# Designing a minibinder for limonene-1,2-epoxide hydrolase

The target, bacterial limonene-1,2-epoxide hydrolase: MSRTPIEIAETFFAHWTADRMEDGLAMLADDVLYDNVPFPDIVGRDGVRQFHVDFGFGKNFRAEFRVVNIAVSGNVVLSERVDVFFHSSGGTITLPVMGTLTIENGMITVWRDYFDPTDFERQLSLIKR

The starting binder, a minibinder of 63 residues: RRKYEVDFDDDDLDFYVPFPILMLHYYIRRYADGVTPEGFTREELEEELEELKEEYEEAKRRR

Here is the predicted structure of the unmutated complex.
């Protein structure tokens, strides 16, 4: 049973929102391009895992990827989101994001997010107590 | 002098451990031919980036 690109994207975001990192990672192609646009690219599912583990997922951070608007162009899903990161201390980071997911053969082959990294840095600095 | 003061060996860090490295990549690109508002030159940021990358990789090996 085939899922549409939008269904795949919504499932992907739902896994992260439910703090199910490995389920989210399982939807990525082995050679996925992970492109946090302000930062250097990461290629490969293992690198994506390491990035998120280093960020603190599974320890002191979790996220909700809150979809505001979603659309599709061919096999590319475009999403306007507000991503909220919850730190175990109770602090939060709220980050507007515009992203794309490229879907090929039911898997995510490109995960690209545009956002303001200095806004993220500022909010993160407020969490350090 | 450095823009970031990070102890990668601290197991109780409240921060995303490699985030200063990511931000240095961003600032180096953002201010390629000038200085940051805080007065750091590209060369200073590049030196700090290499230092932090070495410290981070060393900390990972100890885990």
């Amino acid at each position: 049973m085939s899922r549409t690109p939008i269904e795949i994207a919504e499932t992907f975001f739902a896994h992260w929102t439910a703090d199910r990192m490995e389920d989210g990672l399982a939807m990525l192609a082995d050679d996925v391009l992970y492109d946090n646009v302000p930062f250097p690219d990461i290629v490969g599912r293992d690198g994506v895992r390491q990035f998120h583990v280093d960020f603190g997922f599974g320890k002191n951070f979790r996220a909700e990827f809150r979809v505001v608007n979603i659309a599709v162009s061919g096999n590319v899903v475009l999403s306007e989101r507000v991503d909220v990161f919850f730190h175990s201390s109770g602090g939060t980071i709220t980050l507007p994001v515009m992203g794309t997911l490229t879907i090929e053969n039911g898997m995510i082959t490109v995960w690209r997010d545009y956002f303001d990294p200095t806004d993220f840095e500022r909010q993160l600095s407020l969490i350090k107590r | 002098r450095r823009k970031y003061e990070v102890d990668f060996d601290d197991d109780d860090l409240d921060f995303y451990v490699p985030f200063p490295i990511l931000m240095l990549h961003y600032y180096i690109r953002r201010y390629a031919d000038g200085v940051t508002p805080e007065g750091f030159t590209r060369e200073e940021l590049e030196e700090e980036l290499e230092e932090l990358k070495e410290e981070y990789e060393e900390a990972k090996r100890r885990r």

The site is a largely hydrophobic patch that includes the target's Phe39, Phe51, Phe55, Pro117, Phe120 and Leu124, along with the acidic Asp54 and Glu121. The binder lays its first helix across it, while its second helix reaches the target's Asp54. All structures and outcomes here are computed predictions, and none comes from an experiment. Mutations are always in the binder, and each design is built from the best design so far and compared with it.

1. What happens with Y16W, F19H and Y27N? Predicted binding is much weaker. Originally, binder Tyr16 rests on the target's Phe51, Asp54 and Phe55, binder Phe19 on its Phe120, Glu121 and Leu124, and binder Tyr27 hydrogen-bonds to its Glu121. The mutant has no reliable placement, perhaps because histidine is too polar for that patch or asparagine too short.

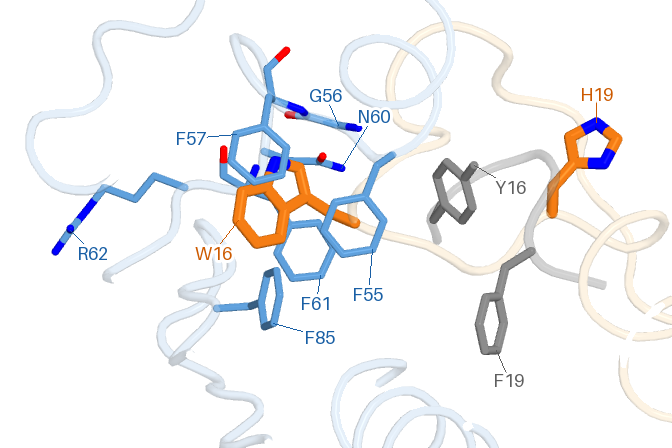
Y16W and F19H, overlaid on the earlier pose near target Phe55, Phe57 and Phe61, with old side chains gray, new ones orange and target residues blue. Only one of the repeated predictions is pictured each time, with dashes for its possible hydrogen bonds; the text follows the consensus of the predictions, so the two can differ.

2. How do F15S, Y16H and Y56F fare? Predicted affinity decreases sharply, and the pose becomes uncertain. Serine removes the ring that binder Phe15 sets against target Leu124 and Lys128, and histidine makes binder position 16 more polar. Binder Tyr56 also loses the hydroxyl suited to bonding with target Asp54. Any of these could contribute.

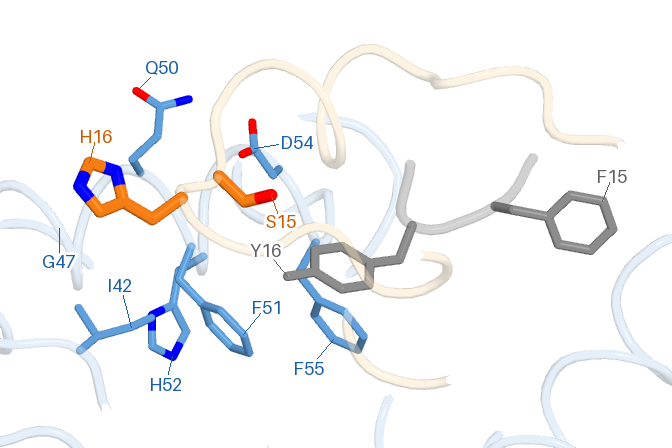
Y16H and F15S, overlaid on the earlier pose near target Phe51, Asp54 and Phe55.

3. What do Y16D and R29K do? The pair is expected to reduce affinity greatly, and no dependable pose emerges. In the starting arrangement, aspartate would put a negative charge beside the target's Phe51, Phe55 and acidic Asp54. Lysine may also fail to reproduce binder Arg29's hydrogen bonds to the backbone of target Val37 and Pro38.

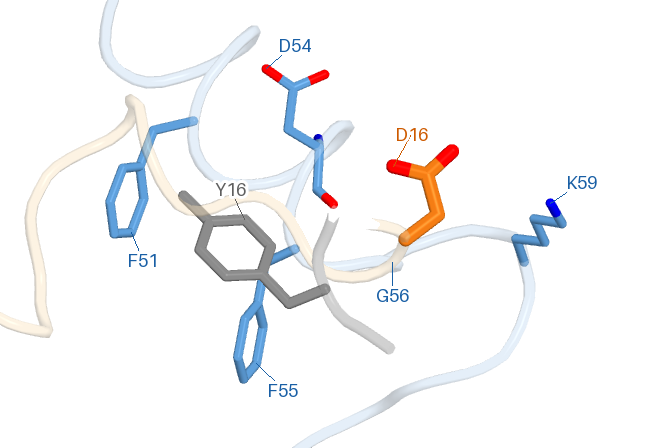
Y16D, overlaid on the earlier pose near target Phe51, Asp54 and Phe55.

4. What follows from P18L and R29H? Predicted binding is stronger, making this the best design so far. Binder Pro18 touches only target Asp54, whereas leucine also reaches Phe51 and Phe55, a hydrophobic gain that plausibly outweighs binder His29's lack of lasting contact. The pose shifts, and binder Tyr16 leaves target Asp54. Binder Asp10 now forms a salt bridge with target Arg129, and binder Asp12 bonds to target Lys59 and Asn60.

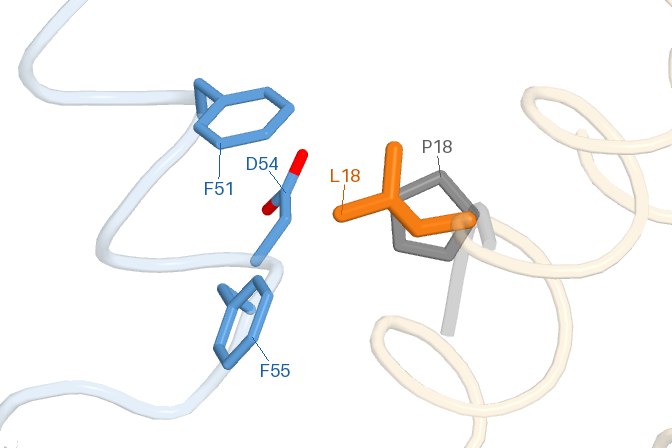
P18L with target Phe51, Asp54 and Phe55.

5. With Leu18 and His29 now in the binder, what about D14N and F15Y? Predicted affinity falls steeply, with no trustworthy pose. Asparagine should ease the repulsion between binder Asp14 and target Asp54, so suspicion falls on the tyrosine. Binder Phe15 now nestles against target Phe55, Phe61 and Leu124, where a hydroxyl may be unwelcome.

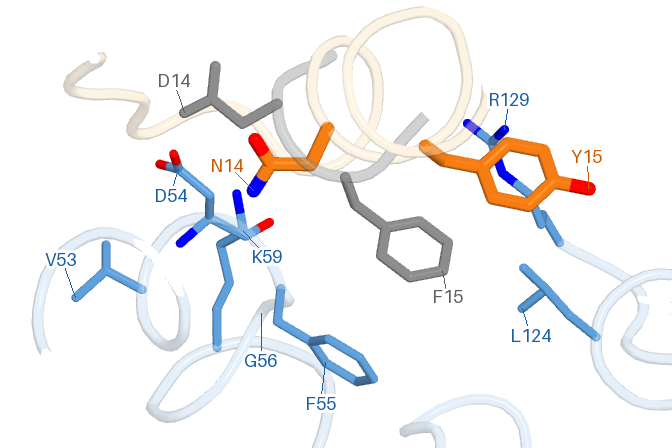
F15Y and D14N, overlaid on the earlier pose near target Asp54, Phe55 and Leu124.

6. What is the effect of F15W and Y26M? Predicted binding is far weaker, and the binder's placement is unclear. Tryptophan may be too bulky for binder Phe15's niche. Methionine, meanwhile, replaces the flat ring that binder Tyr26 lays on target Pro38, Phe39, Pro117 and Thr118. The two effects cannot be separated.

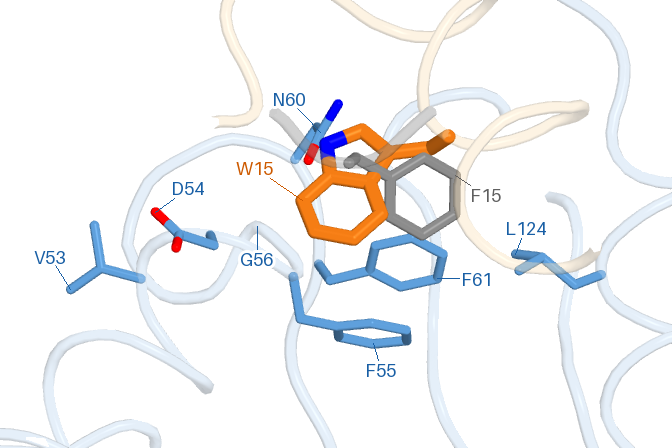
F15W with target Phe55, Phe61 and Leu124.

7. How does the binder respond to D14E, F15N and Y26H? A large decrease in affinity is predicted, without a settled pose. Glutamate keeps the negative charge near target Asp54, while the rings of binder Phe15 and Tyr26 give way to smaller, more polar groups that probably cover their hydrophobic partners poorly.

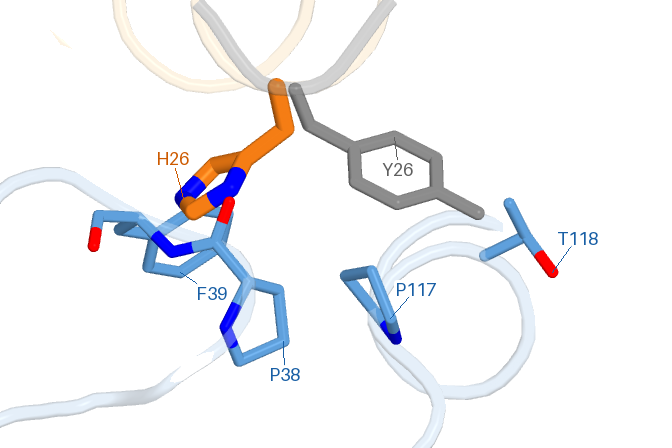
Y26H, overlaid on the earlier pose at target Pro38, Phe39, Pro117 and Thr118.

8. What comes of Y16F, F19I and Y26E? Together they are expected to reduce affinity severely, leaving the pose undetermined. Binder Tyr16, which has moved to target Arg129, loses its hydrogen-bonding hydroxyl. Isoleucine may not span binder Phe19's patch, and glutamate brings a charge to the mostly nonpolar surface under binder Tyr26.

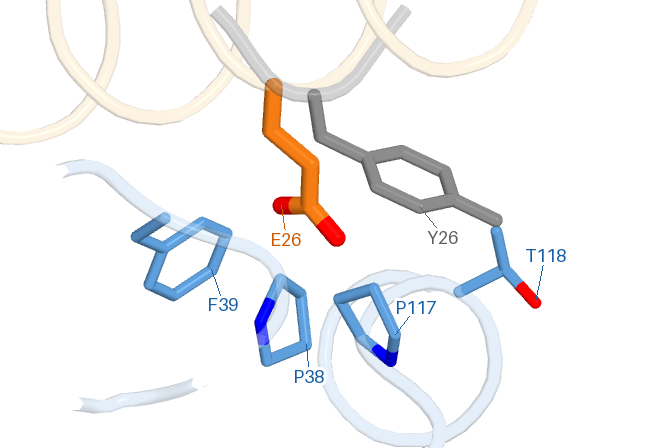
Y26E, overlaid on the earlier pose at target Pro38, Phe39, Pro117 and Thr118.

9. Where do L18F and L22Y lead? Predicted affinity decreases. Binder Phe18 still meets target Phe51, Asp54 and Phe55, and binder Tyr22 still meets target Phe39 and Phe51. Only binder Asp14's contact with target Asp54 disappears, so the contacts explain little; the rings may simply fit less well than leucines.

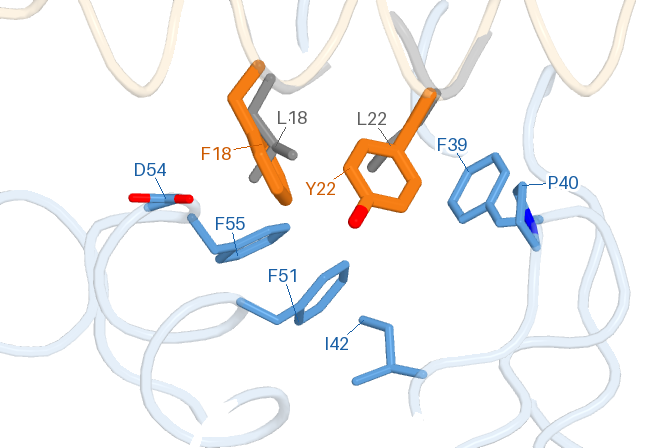
L18F and L22Y with target Phe39, Phe51, Asp54 and Phe55.

10. What about D12E and L18I? Predicted binding is much weaker, and no convincing pose results. Both mutations preserve chemistry but alter shape. Glutamate's extra length may upset binder Asp12's bonds to target Lys59 and Asn60, and isoleucine, branched near the backbone, may sit poorly against target Phe51 and Phe55.

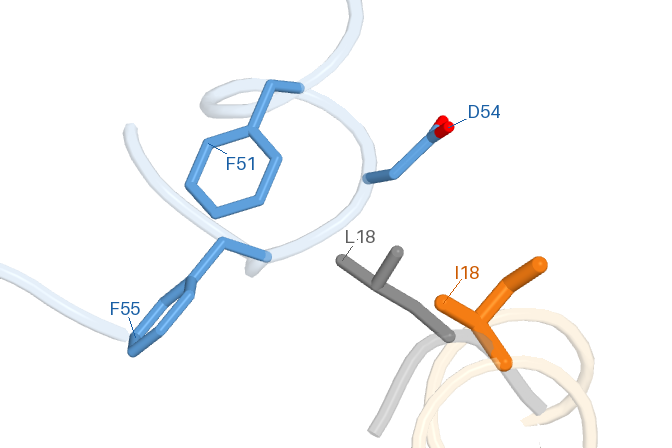
L18I, overlaid on the earlier pose at target Phe51, Asp54 and Phe55.

11. What do F15N and L18A bring? Predicted affinity drops greatly, and the binder has no clear position. Binder Phe15 and Leu18 both lean on target Phe55, so shrinking them together probably strips much of the hydrophobic cover from this end of the site.

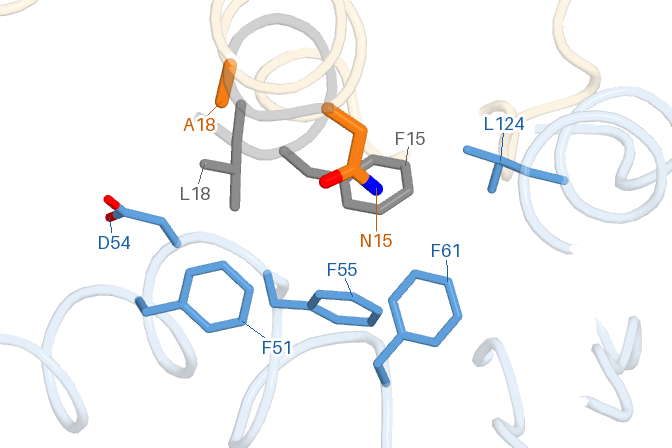
F15N and L18A, overlaid on the earlier pose at target Phe51, Phe55, Phe61 and Leu124.

12. How do D12N and L18P compare? They are expected to reduce affinity. Binder Asn12 trades the bonds to target Lys59 and Asn60 for a backbone hydrogen bond to Arg129, and binder Pro18 again touches only target Asp54. Binder Phe19 picks up target Phe39, but this apparently cannot offset the lost salt bridge and packing.

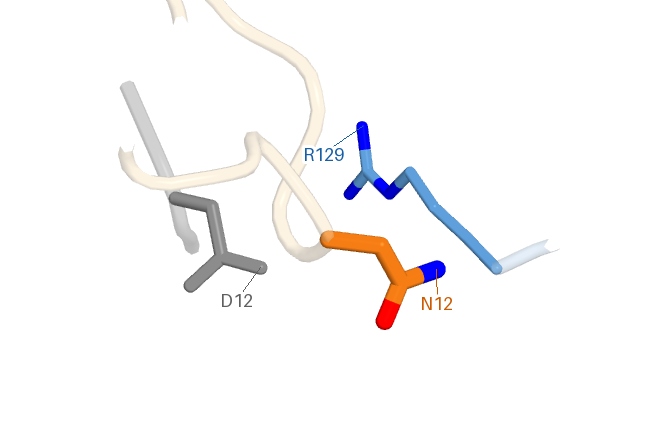
D12N beside target Arg129, with the old binder overlaid on the new pose.

13. What results from H25M and Y26E? Predicted binding is far weaker, with the pose in doubt. Methionine replaces binder His25 against target Pro40, and glutamate again displaces the ring of binder Tyr26. Losing that ring is the likelier cause, since every design lacking it has fared badly, though always alongside other mutations.

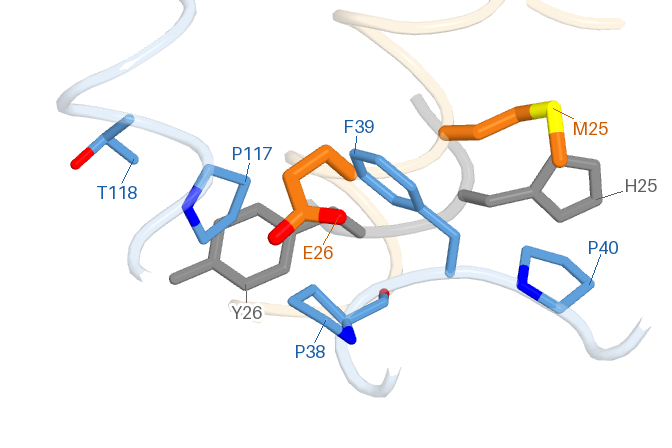
Y26E and H25M, overlaid on the earlier pose at target Pro38, Phe39, Pro40 and Pro117.

14. What happens with Y16Q and L22I? Predicted affinity decreases sharply, and no pose can be trusted. Glutamine gives up binder Tyr16's ring against target Arg129. Isoleucine is less favorable in helices than leucine and may fit target Phe39 and Phe51 less well, but neither mutation is tested alone.

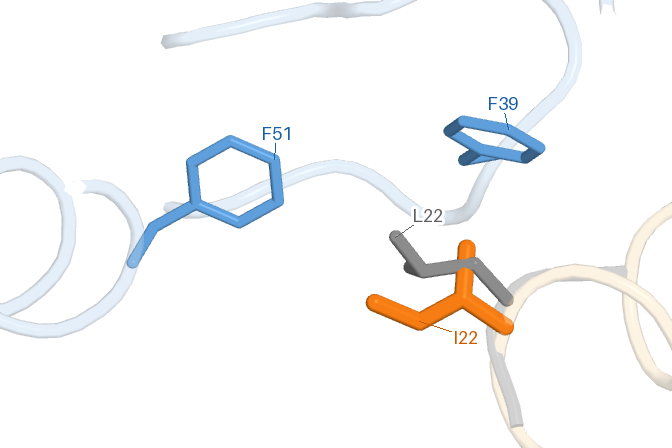
L22I, overlaid on the earlier pose at target Phe39 and Phe51.

15. What is the effect of Y16D, H25E and H29K? The combination is expected to enhance affinity and becomes the best design so far. Binder Asp16 swaps tyrosine's contact with target Arg129 for a salt bridge to Lys128. Binder Glu25 stays on target Pro40, and binder Lys29 only grazes target Val37 and Pro38. Binder Asp11 gains a backbone hydrogen bond to target Lys59, while binder Asp10 loses its salt bridge. Design 3 also contained Asp16 and Lys29; the difference may be that the shifted pose points position 16 at basic residues.

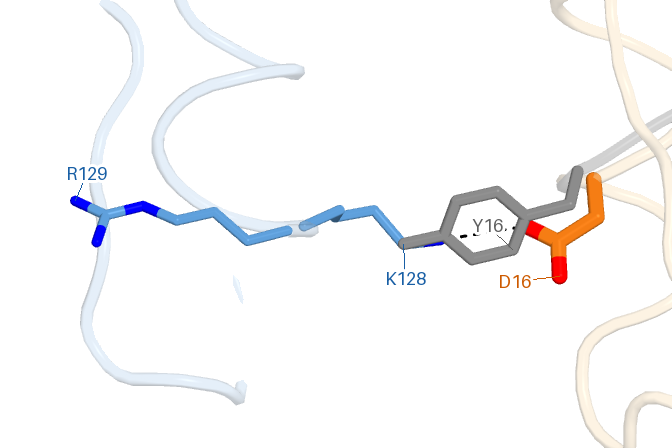
Y16D with target Lys128 and Arg129.

16. With those mutations kept, what do D14L and P20A do? Predicted affinity increases, and both are retained. Binder Leu14 rests on target Asp54 without aspartate's like charge. Binder position 20 makes no lasting contact either way, though alanine may steady the helix. Binder Asp12 and Asp16 gain salt bridges to target Arg129, and Asp12 also hydrogen-bonds to target His87, while binder Asp11's backbone bond is lost.

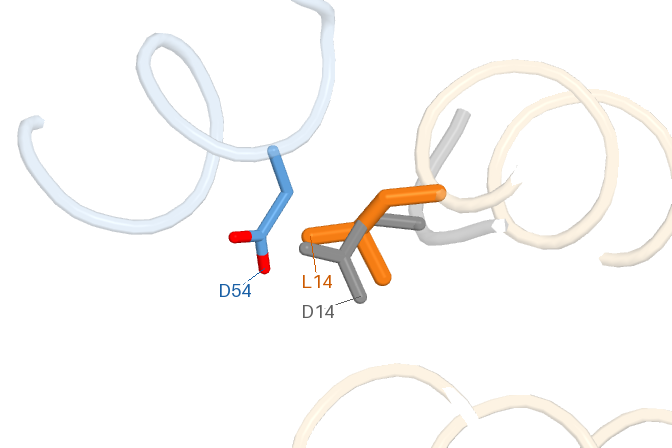
D14L beside target Asp54.

Design 16 is the best overall, with a confidently modelled interface and much stronger predicted binding than the starting binder. It carries D14L, Y16D, P18L, P20A, H25E and R29K.

Its sequence: RRKYEVDFDDDDLLFDVLFAILMLEYYIKRYADGVTPEGFTREELEEELEELKEEYEEAKRRR

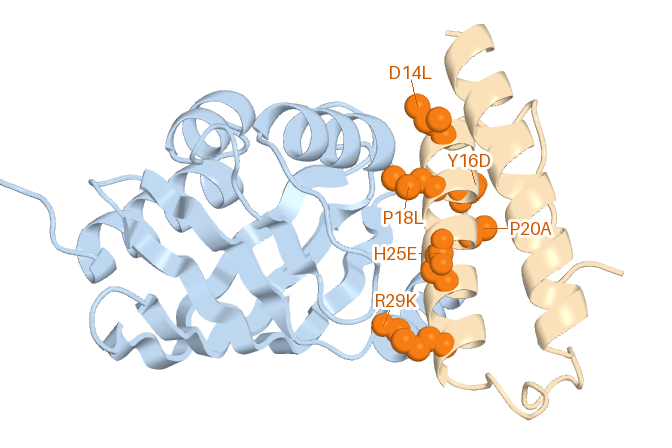
The final complex, with the target pale blue, the binder pale orange and side chains that differ from the start as orange spheres.

For this target, the predictions favor a helix with a closely fitted hydrophobic face. Binder Phe15 covers target Phe55, Phe61 and Leu124, while binder Leu18 and Leu22 cover target Phe39, Phe51 and Phe55. Binder Phe19, Met23 and Tyr26 extend the face over target Phe120, Pro117 and Pro38.

Around that face, they favor complementary polar groups: aspartates at binder positions 12 and 16 for target Arg129, tyrosines at 4 and 27 for target Glu121, and binder Tyr56 and Arg63 for target Asp54, with an uncharged residue at binder position 14.

The predictions argue against like charges beside target Asp54, proline at binder position 18, and polar, bulkier or differently branched replacements on the hydrophobic face. Because every design combines mutations, these preferences for individual positions remain inferences.